# Tuning a minibinder against a Paenibacillus carrier domain

The binder covered a mostly helical face of its target, a carrier domain-containing protein from an unclassified Paenibacillus. Exposed isoleucines and leucines lay there among serines and charged side chains, and the 82-residue minibinder met them chiefly with its first and fourth helices.

Target sequence: MTRDYIYEAIVQMITGHMNLPIAPETIAEELPLGDAGLALDSIQIIELAARIESQLGVKLSDSELLDIGGYTLGELLDTLQRRSEAV

Starting binder: MSFIESLRSSKGLFSALRLLRRLFRSGLSDEEKEREAREILREYKVPEKIIEGFVKRLPSYSDFILEALQERGERLLEIVEQ

Predicted complex (target, then binder):
Amino acid sequence: MTRDYIYEAIVQMITGHMNLPIAPETIAEELPLGDAGLALDSIQIIELAARIESQLGVKLSDSELLDIGGYTLGELLDTLQRRSEAV
Amino acid sequence: MSFIESLRSSKGLFSALRLLRRLFRSGLSDEEKEREAREILREYKVPEKIIEGFVKRLPSYSDFILEALQERGERLLEIVEQ
Repeated sequence: MTRDYIYEAIVQMITGHMNLPIAPETIAEELPLGDAGLALDSIQIIELAARIESQLGVKLSDSELLDIGGYTLGELLDTLQRRSEAV
Repeated sequence: MSFIESLRSSKGLFSALRLLRRLFRSGLSDEEKEREAREILREYKVPEKIIEGFVKRLPSYSDFILEALQERGERLLEIVEQ
């Protein structure tokens, strides 16, 4: 999977499926997933992880979920890209 | 608020998910599901801020998402509380 494909899928999950009131054009890789950026809480991060598994075929471990809360979107993309290549 | 602090604040919600999934599968209207979900979450002592956020997203959830919230939420809480 290309990084661009993963990025567009995540943006669609966040703005479409998860109904976050964020304009897609304001989303960028440097934004934190948490309070300083996208403001995802733990419930939404678990939801995002479930959608990632369902749509992209990448299952994030519990350890990875605990780390993701402190990530930027770019760090999440790096992780997903690595995991998609290892599968 | 950190991911771990958010997780701990959601403990009551994860405990209520068995009942919430039963409610989700019911034939009730979205409005009735919202009302019943609020009552369940209040009984489980979930902070009101968390209740409001969850209930607003409830119509967009699937059973797969609710199952993941139940399984992963309970497991992550066990990890951080050990």

All structures and binding effects described here were computed, not measured. Each mutant was compared with the parent, meaning the best design up to that point. Substitutions are always in the binder.

## 1. Leu13 to Phe and Arg75 to Pro

Leu13, in helix 1, grazed the target's Ile43, while Arg75, in helix 4, formed a salt bridge with target Asp62. Once both were replaced, binding was expected to fall far below the parent's. No reliable complex emerged. Proline removes the charge and lacks the backbone NH that a helix needs, making it the likelier culprit.

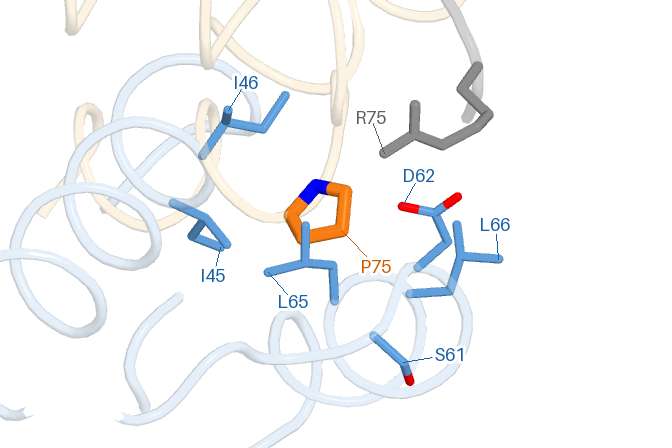
Arg75 to Pro, overlaid on the parent's pose near target Asp62, with the old side chain gray, the new one orange and target residues blue. Only one of the repeated predictions is pictured each time, with dashes for its possible hydrogen bonds; a bond that most other predictions lack is treated as absent in the text.

## 2. Ser10 to Pro and Arg57 to Lys

Ser10, in helix 1, touched target Ile43, and Arg57, in helix 3, lay against target Gln44. Carrying these substitutions, the design was predicted to be a weaker binder than the parent. Pro10 still met Ile43, and Lys57 gained a salt bridge to target Glu47. However, the binder's Ser6 lost hydrogen bonds to target Ser42, perhaps because proline disturbed the helix a turn away.

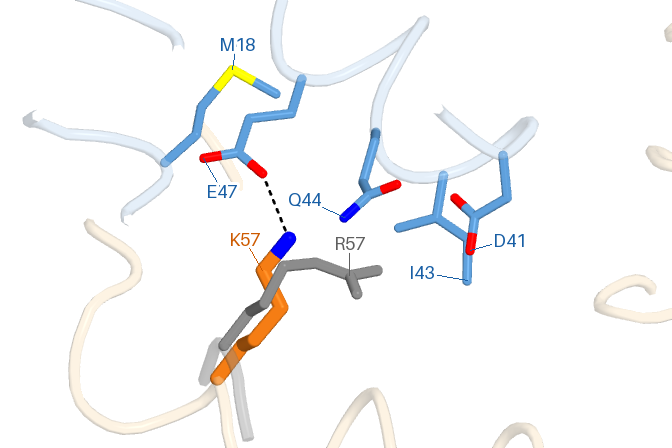
Arg57 to Lys, with target Gln44 and Glu47.

## 3. Ser6 to Gln and Leu13 to His

Ser6, in helix 1, hydrogen-bonded to target Ser42, and Leu13 sat at the edge of target Ile43. The predicted affinity of this mutant trailed the parent's by a wide margin. Gln6 reached target Asp41 but kept only the bond to Ser42's backbone. His13 settled against Ile43, while the binder's Leu69 left it. Thinner hydrogen bonding and a polar ring beside a hydrophobic side chain may both have hurt.

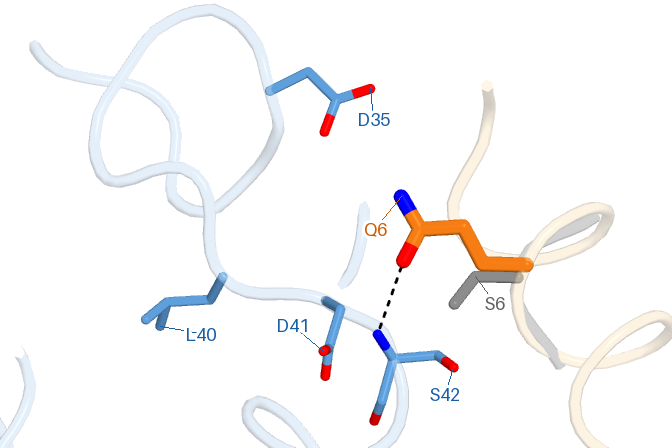
Ser6 to Gln, beside target Asp41 and Ser42.

## 4. Leu7 to Phe and Arg72 to Lys

Leu7, in helix 1, rested on target Ser42. Arg72, in helix 4, lay across the target's Ile46 and Leu65, paired with its Asp62, and hydrogen-bonded to the backbone of its Leu60 and Ser61. With these substitutions, the modelled association deteriorated. Phe7 added contact with Ile46, but Lys72 gave up the backbone bonds and traded Asp62 for target Glu53. Lysine's single amino group probably could not serve several partners as arginine's broad guanidinium had.

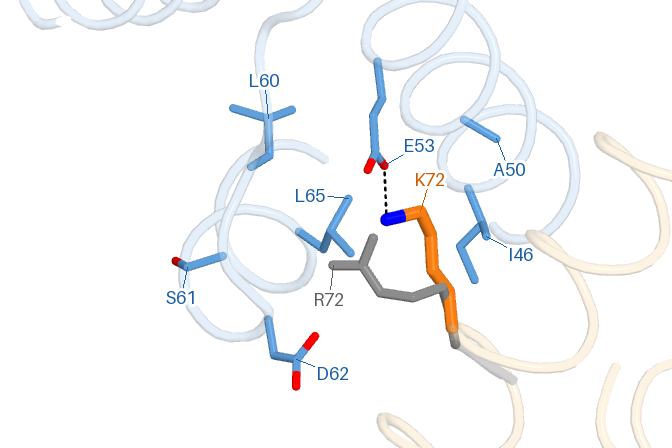
Arg72 to Lys, among target Glu53, Leu60, Ser61 and Asp62.

## 5. Arg57 to Ile and Arg72 to Pro

Arg57 contacted target Gln44, and Arg72 held the polar network around target Asp62. I'd call this pair a heavy loser for predicted binding. The mutant could not be placed on the target with confidence. Proline probably both erased that network and strained helix 4, leaving the effect of Ile57 unknown.

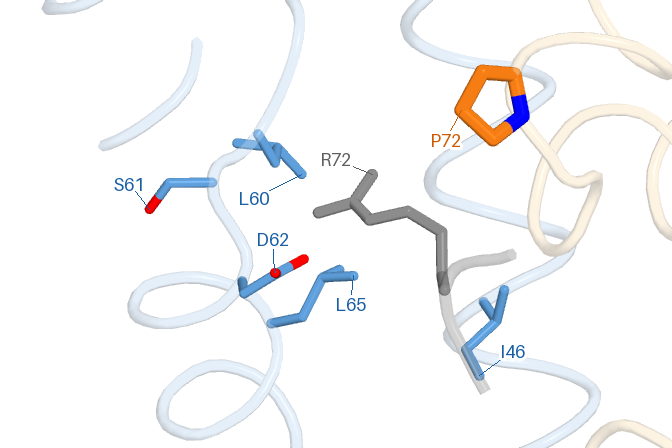
Arg72 to Pro, overlaid on the parent's pose near target Leu60, Ser61 and Asp62.

## 6. Ser10 to Pro and Leu69 to Pro

Ser10 bordered target Ile43, and Leu69, in helix 4, covered both Ile43 and target Ile46. These substitutions greatly weakened predicted affinity, and no dependable binding position was found. Pro10 had been compatible with a modelled complex in mutant 2, so suspicion fell on Pro69, or on having prolines in both main binding helices.

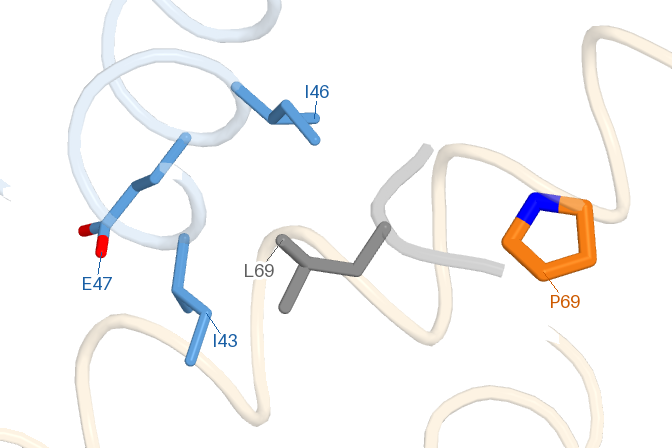
Leu69 to Pro, overlaid on the parent's pose beside target Ile43 and Ile46.

## 7. Phe64 to Val and Arg75 to Tyr

Phe64, early in helix 4, lay over the target's Ala50 and Ser54, while Arg75 paired with its Asp62. Once these were changed, binding was expected to decrease relative to the parent. Val64 made no lasting contact, apparently too short to span the gap. Tyr75 still touched Asp62 but could not offer a salt bridge, and the binder's Ile79 lost contact with that aspartate.

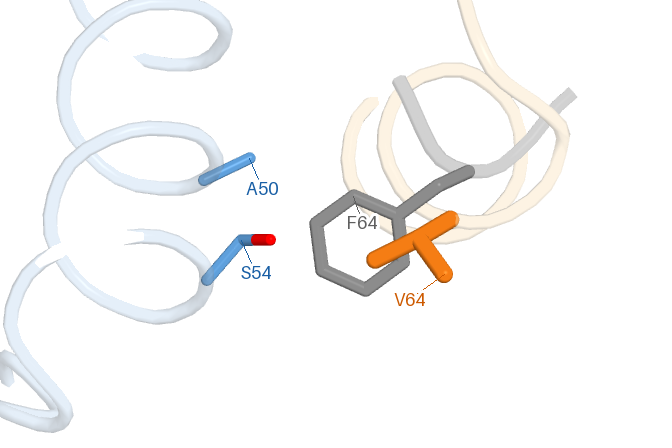
Phe64 to Val, opposite target Ala50 and Ser54.

## 8. Phe64 to Leu and Arg75 to Pro

Phe64's ring covered target Ala50 and Ser54, and Arg75 supplied a positive charge to target Asp62. Carrying both substitutions, the design was predicted to be a much weaker binder. As in mutant 1, no trustworthy complex formed, and the shared Pro75 suggested that helix 4 tolerated proline poorly here.

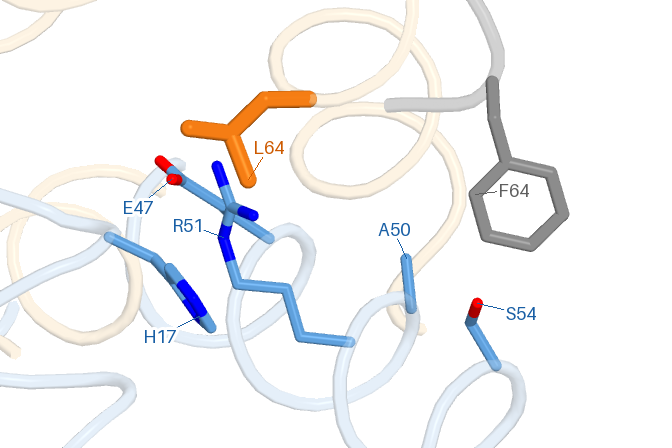
Phe64 to Leu, overlaid on the parent's pose near target Ala50 and Ser54.

## 9. Ile65 to Tyr and Arg75 to Asn

The binder's Ile65, in helix 4, nestled against target Glu47 and Arg51, and Arg75 bridged to target Asp62. The computed affinity fell far short of the parent's. Tyr65 shifted from Glu47 to target Ala50, short, neutral Asn75 scarcely reached Asp62, and Arg72 lost its bond to target Ser61's backbone. Added bulk at one end of the helix and lost charge at the other may have unseated it.

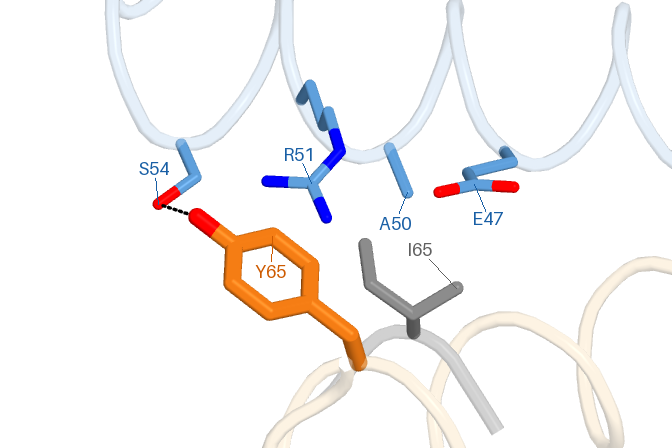
Ile65 to Tyr, among target Glu47, Ala50 and Arg51.

## 10. Leu7 to Asn and Gly73 to Met

Leu7 leaned on target Ser42, and Gly73, in helix 4, just brushed target Ile46. With these substitutions, the modelled association deteriorated sharply. There was no credible complex to inspect. Asparagine may have spoiled hydrophobic packing, or methionine may have crowded a spot that had room only for something small.

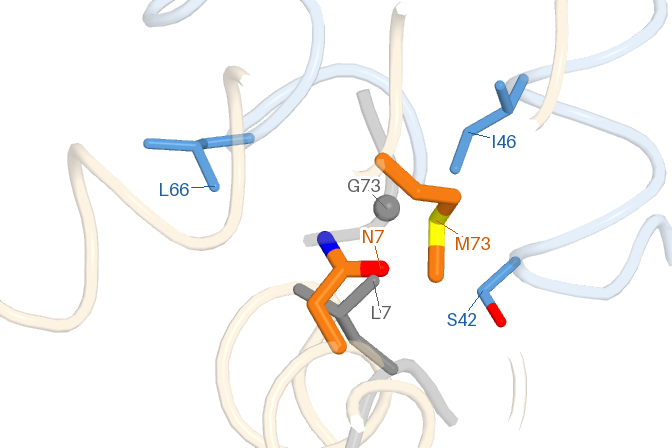
Leu7 to Asn and Gly73 to Met, with target Ser42, Ile46 and Leu66.

## 11. Ser6 to Arg and Phe64 to Leu

Ser6 was hydrogen-bonded to target Ser42, and Phe64 spanned target Ala50 and Ser54. I'd call this mutant a loser for predicted binding. Arg6 abandoned Ser42 for a salt bridge with target Asp35, which lost its bond to the binder's Met1. Leu64 only skimmed Ser54. The new ion pair apparently did not repay these losses.

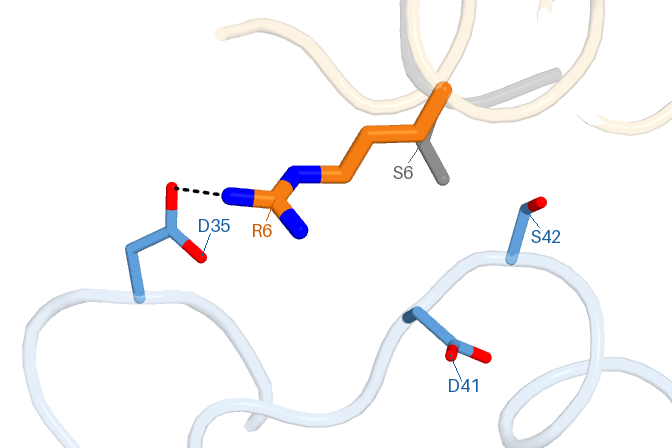
Ser6 to Arg, with target Asp35, Asp41 and Ser42.

## 12. Leu13 to Ile and Leu76 to His

Leu13 lightly touched target Ile43, whereas Leu76, in helix 4, sat among the target's Ile46, Asp62, Leu65 and Leu66. This pair severely weakened predicted affinity, leaving the binder's placement uncertain. Burying polar histidine in a largely hydrophobic patch seemed a likelier cause than the conservative change at position 13.

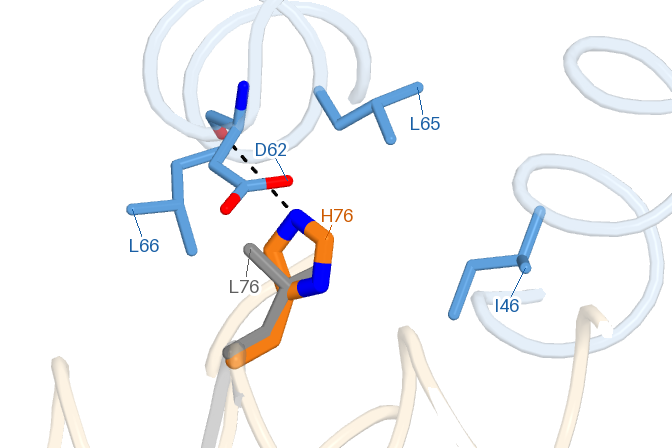
Leu76 to His, with target Ile46, Asp62, Leu65 and Leu66.

## 13. Leu13 to Val and Leu76 to Lys

Leu13 again started on the fringe of target Ile43, and Leu76 in the patch around target Leu65. Once both were substituted, binding was expected to drop steeply. No convincing complex resulted. Even with target Asp62 nearby, lysine's charge probably suited this greasy site poorly, although Val13 could not be cleared of blame.

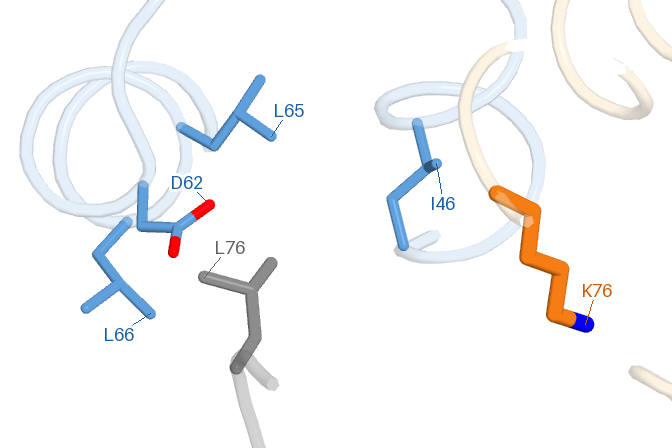
Leu76 to Lys, overlaid on the parent's pose near target Ile46, Asp62, Leu65 and Leu66.

## 14. Ser6 to His and Asp63 to Glu

Ser6 engaged target Ser42, while Asp63, in helix 4, had no regular partner on the target. Carrying these substitutions, the design was predicted to be a stronger binder, and it became the parent.

His6 hydrogen-bonded to target Asp41 and Ser42 and also touched target Ile43, which Ser10 released. The binder's Ile79 and Val80 gained contact with target Leu66. Imidazole can both donate and accept hydrogen bonds, and it seemingly linked Asp41 and Ser42 as glutamine and arginine had not. Glu63 stayed clear of the target but may have helped, since glutamate favors helices more than aspartate does.

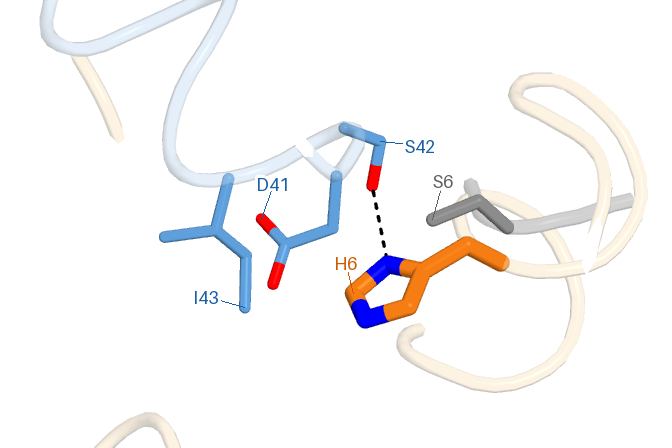
Ser6 to His, against target Asp41, Ser42 and Ile43.

## 15. Phe54 to Leu and Ile65 to Gly

In the new parent, Phe54 of helix 3 pressed against target Ile43, and Ile65 against target Glu47 and Arg51. The mutant's predicted affinity lagged far behind the parent's. Leu54 and Gly65 kept only glancing contact with Ile43 and Glu47, respectively, and the binder's Phe14 lost target Ile43 and Ile46. The smaller residues probably left gaps that new contacts elsewhere did not offset, and glycine may have loosened helix 4.

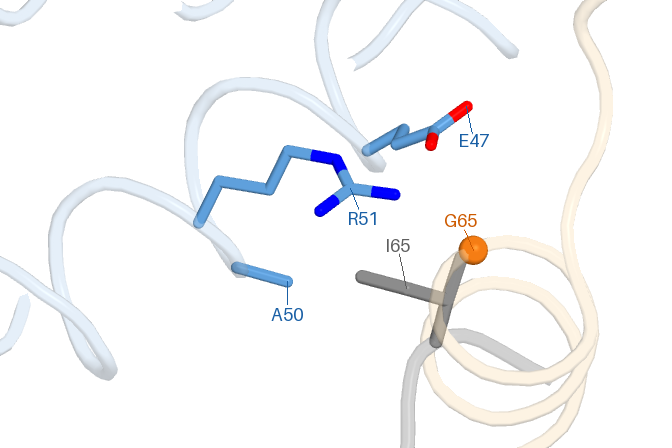
Ile65 to Gly, facing target Glu47, Ala50 and Arg51.

## 16. Ser60 to Arg and Leu69 to Ile

The binder's Ser60, in helix 3, faintly contacted target His17 and Arg51, and Leu69 covered target Ile43 and Ile46. With these substitutions, the modelled association improved, and the mutant replaced the parent.

Arg60 reached target Asn19, perhaps extending the interface at its rim. Ile69 stayed on Ile43, but both it and Phe14 lost Ile46, and Arg72 lost its bond to target Ser61's backbone. The contacts alone did not explain the gain.

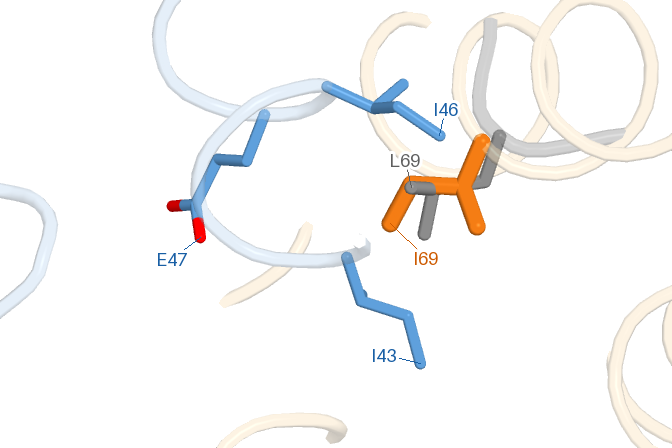
Leu69 to Ile, beside target Ile43, Ile46 and Glu47.

## What this target wants from a binder

The best design was mutant 16, combining Ser6 to His, Ser60 to Arg, Asp63 to Glu and Leu69 to Ile. Its complex was confidently modelled, and it was predicted to bind far better than the starting design.

Final binder: MSFIEHLRSSKGLFSALRLLRRLFRSGLSDEEKEREAREILREYKVPEKIIEGFVKRLPRYSEFILEAIQERGERLLEIVEQ

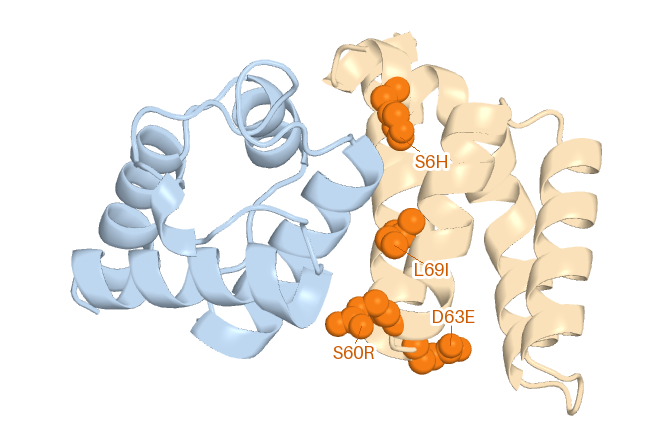
The final complex, with the target pale blue, the binder pale orange and the substituted side chains as orange spheres.

Because substitutions came in pairs, individual roles remained inferences. The predictions favored hydrophobic cover for the target's exposed aliphatic residues: Phe54 and Ile69 on its Ile43, and Leu76 among its Ile46, Leu65 and Leu66. They also favored a large ring at binder position 64, over target Ala50 and Ser54, and isoleucine at 65, against target Glu47 and Arg51.

Among polar contacts, they favored histidine at 6 for target Asp41 and Ser42, and arginines at 72 and 75 for target Asp62. Arg60 and Glu63 accompanied gains, though their roles were less clear.

The predictions argued against proline in the binding helices, polar or charged residues at 76, smaller side chains at 54, 64 or 65, and new salt bridges bought at the expense of existing hydrogen bonds.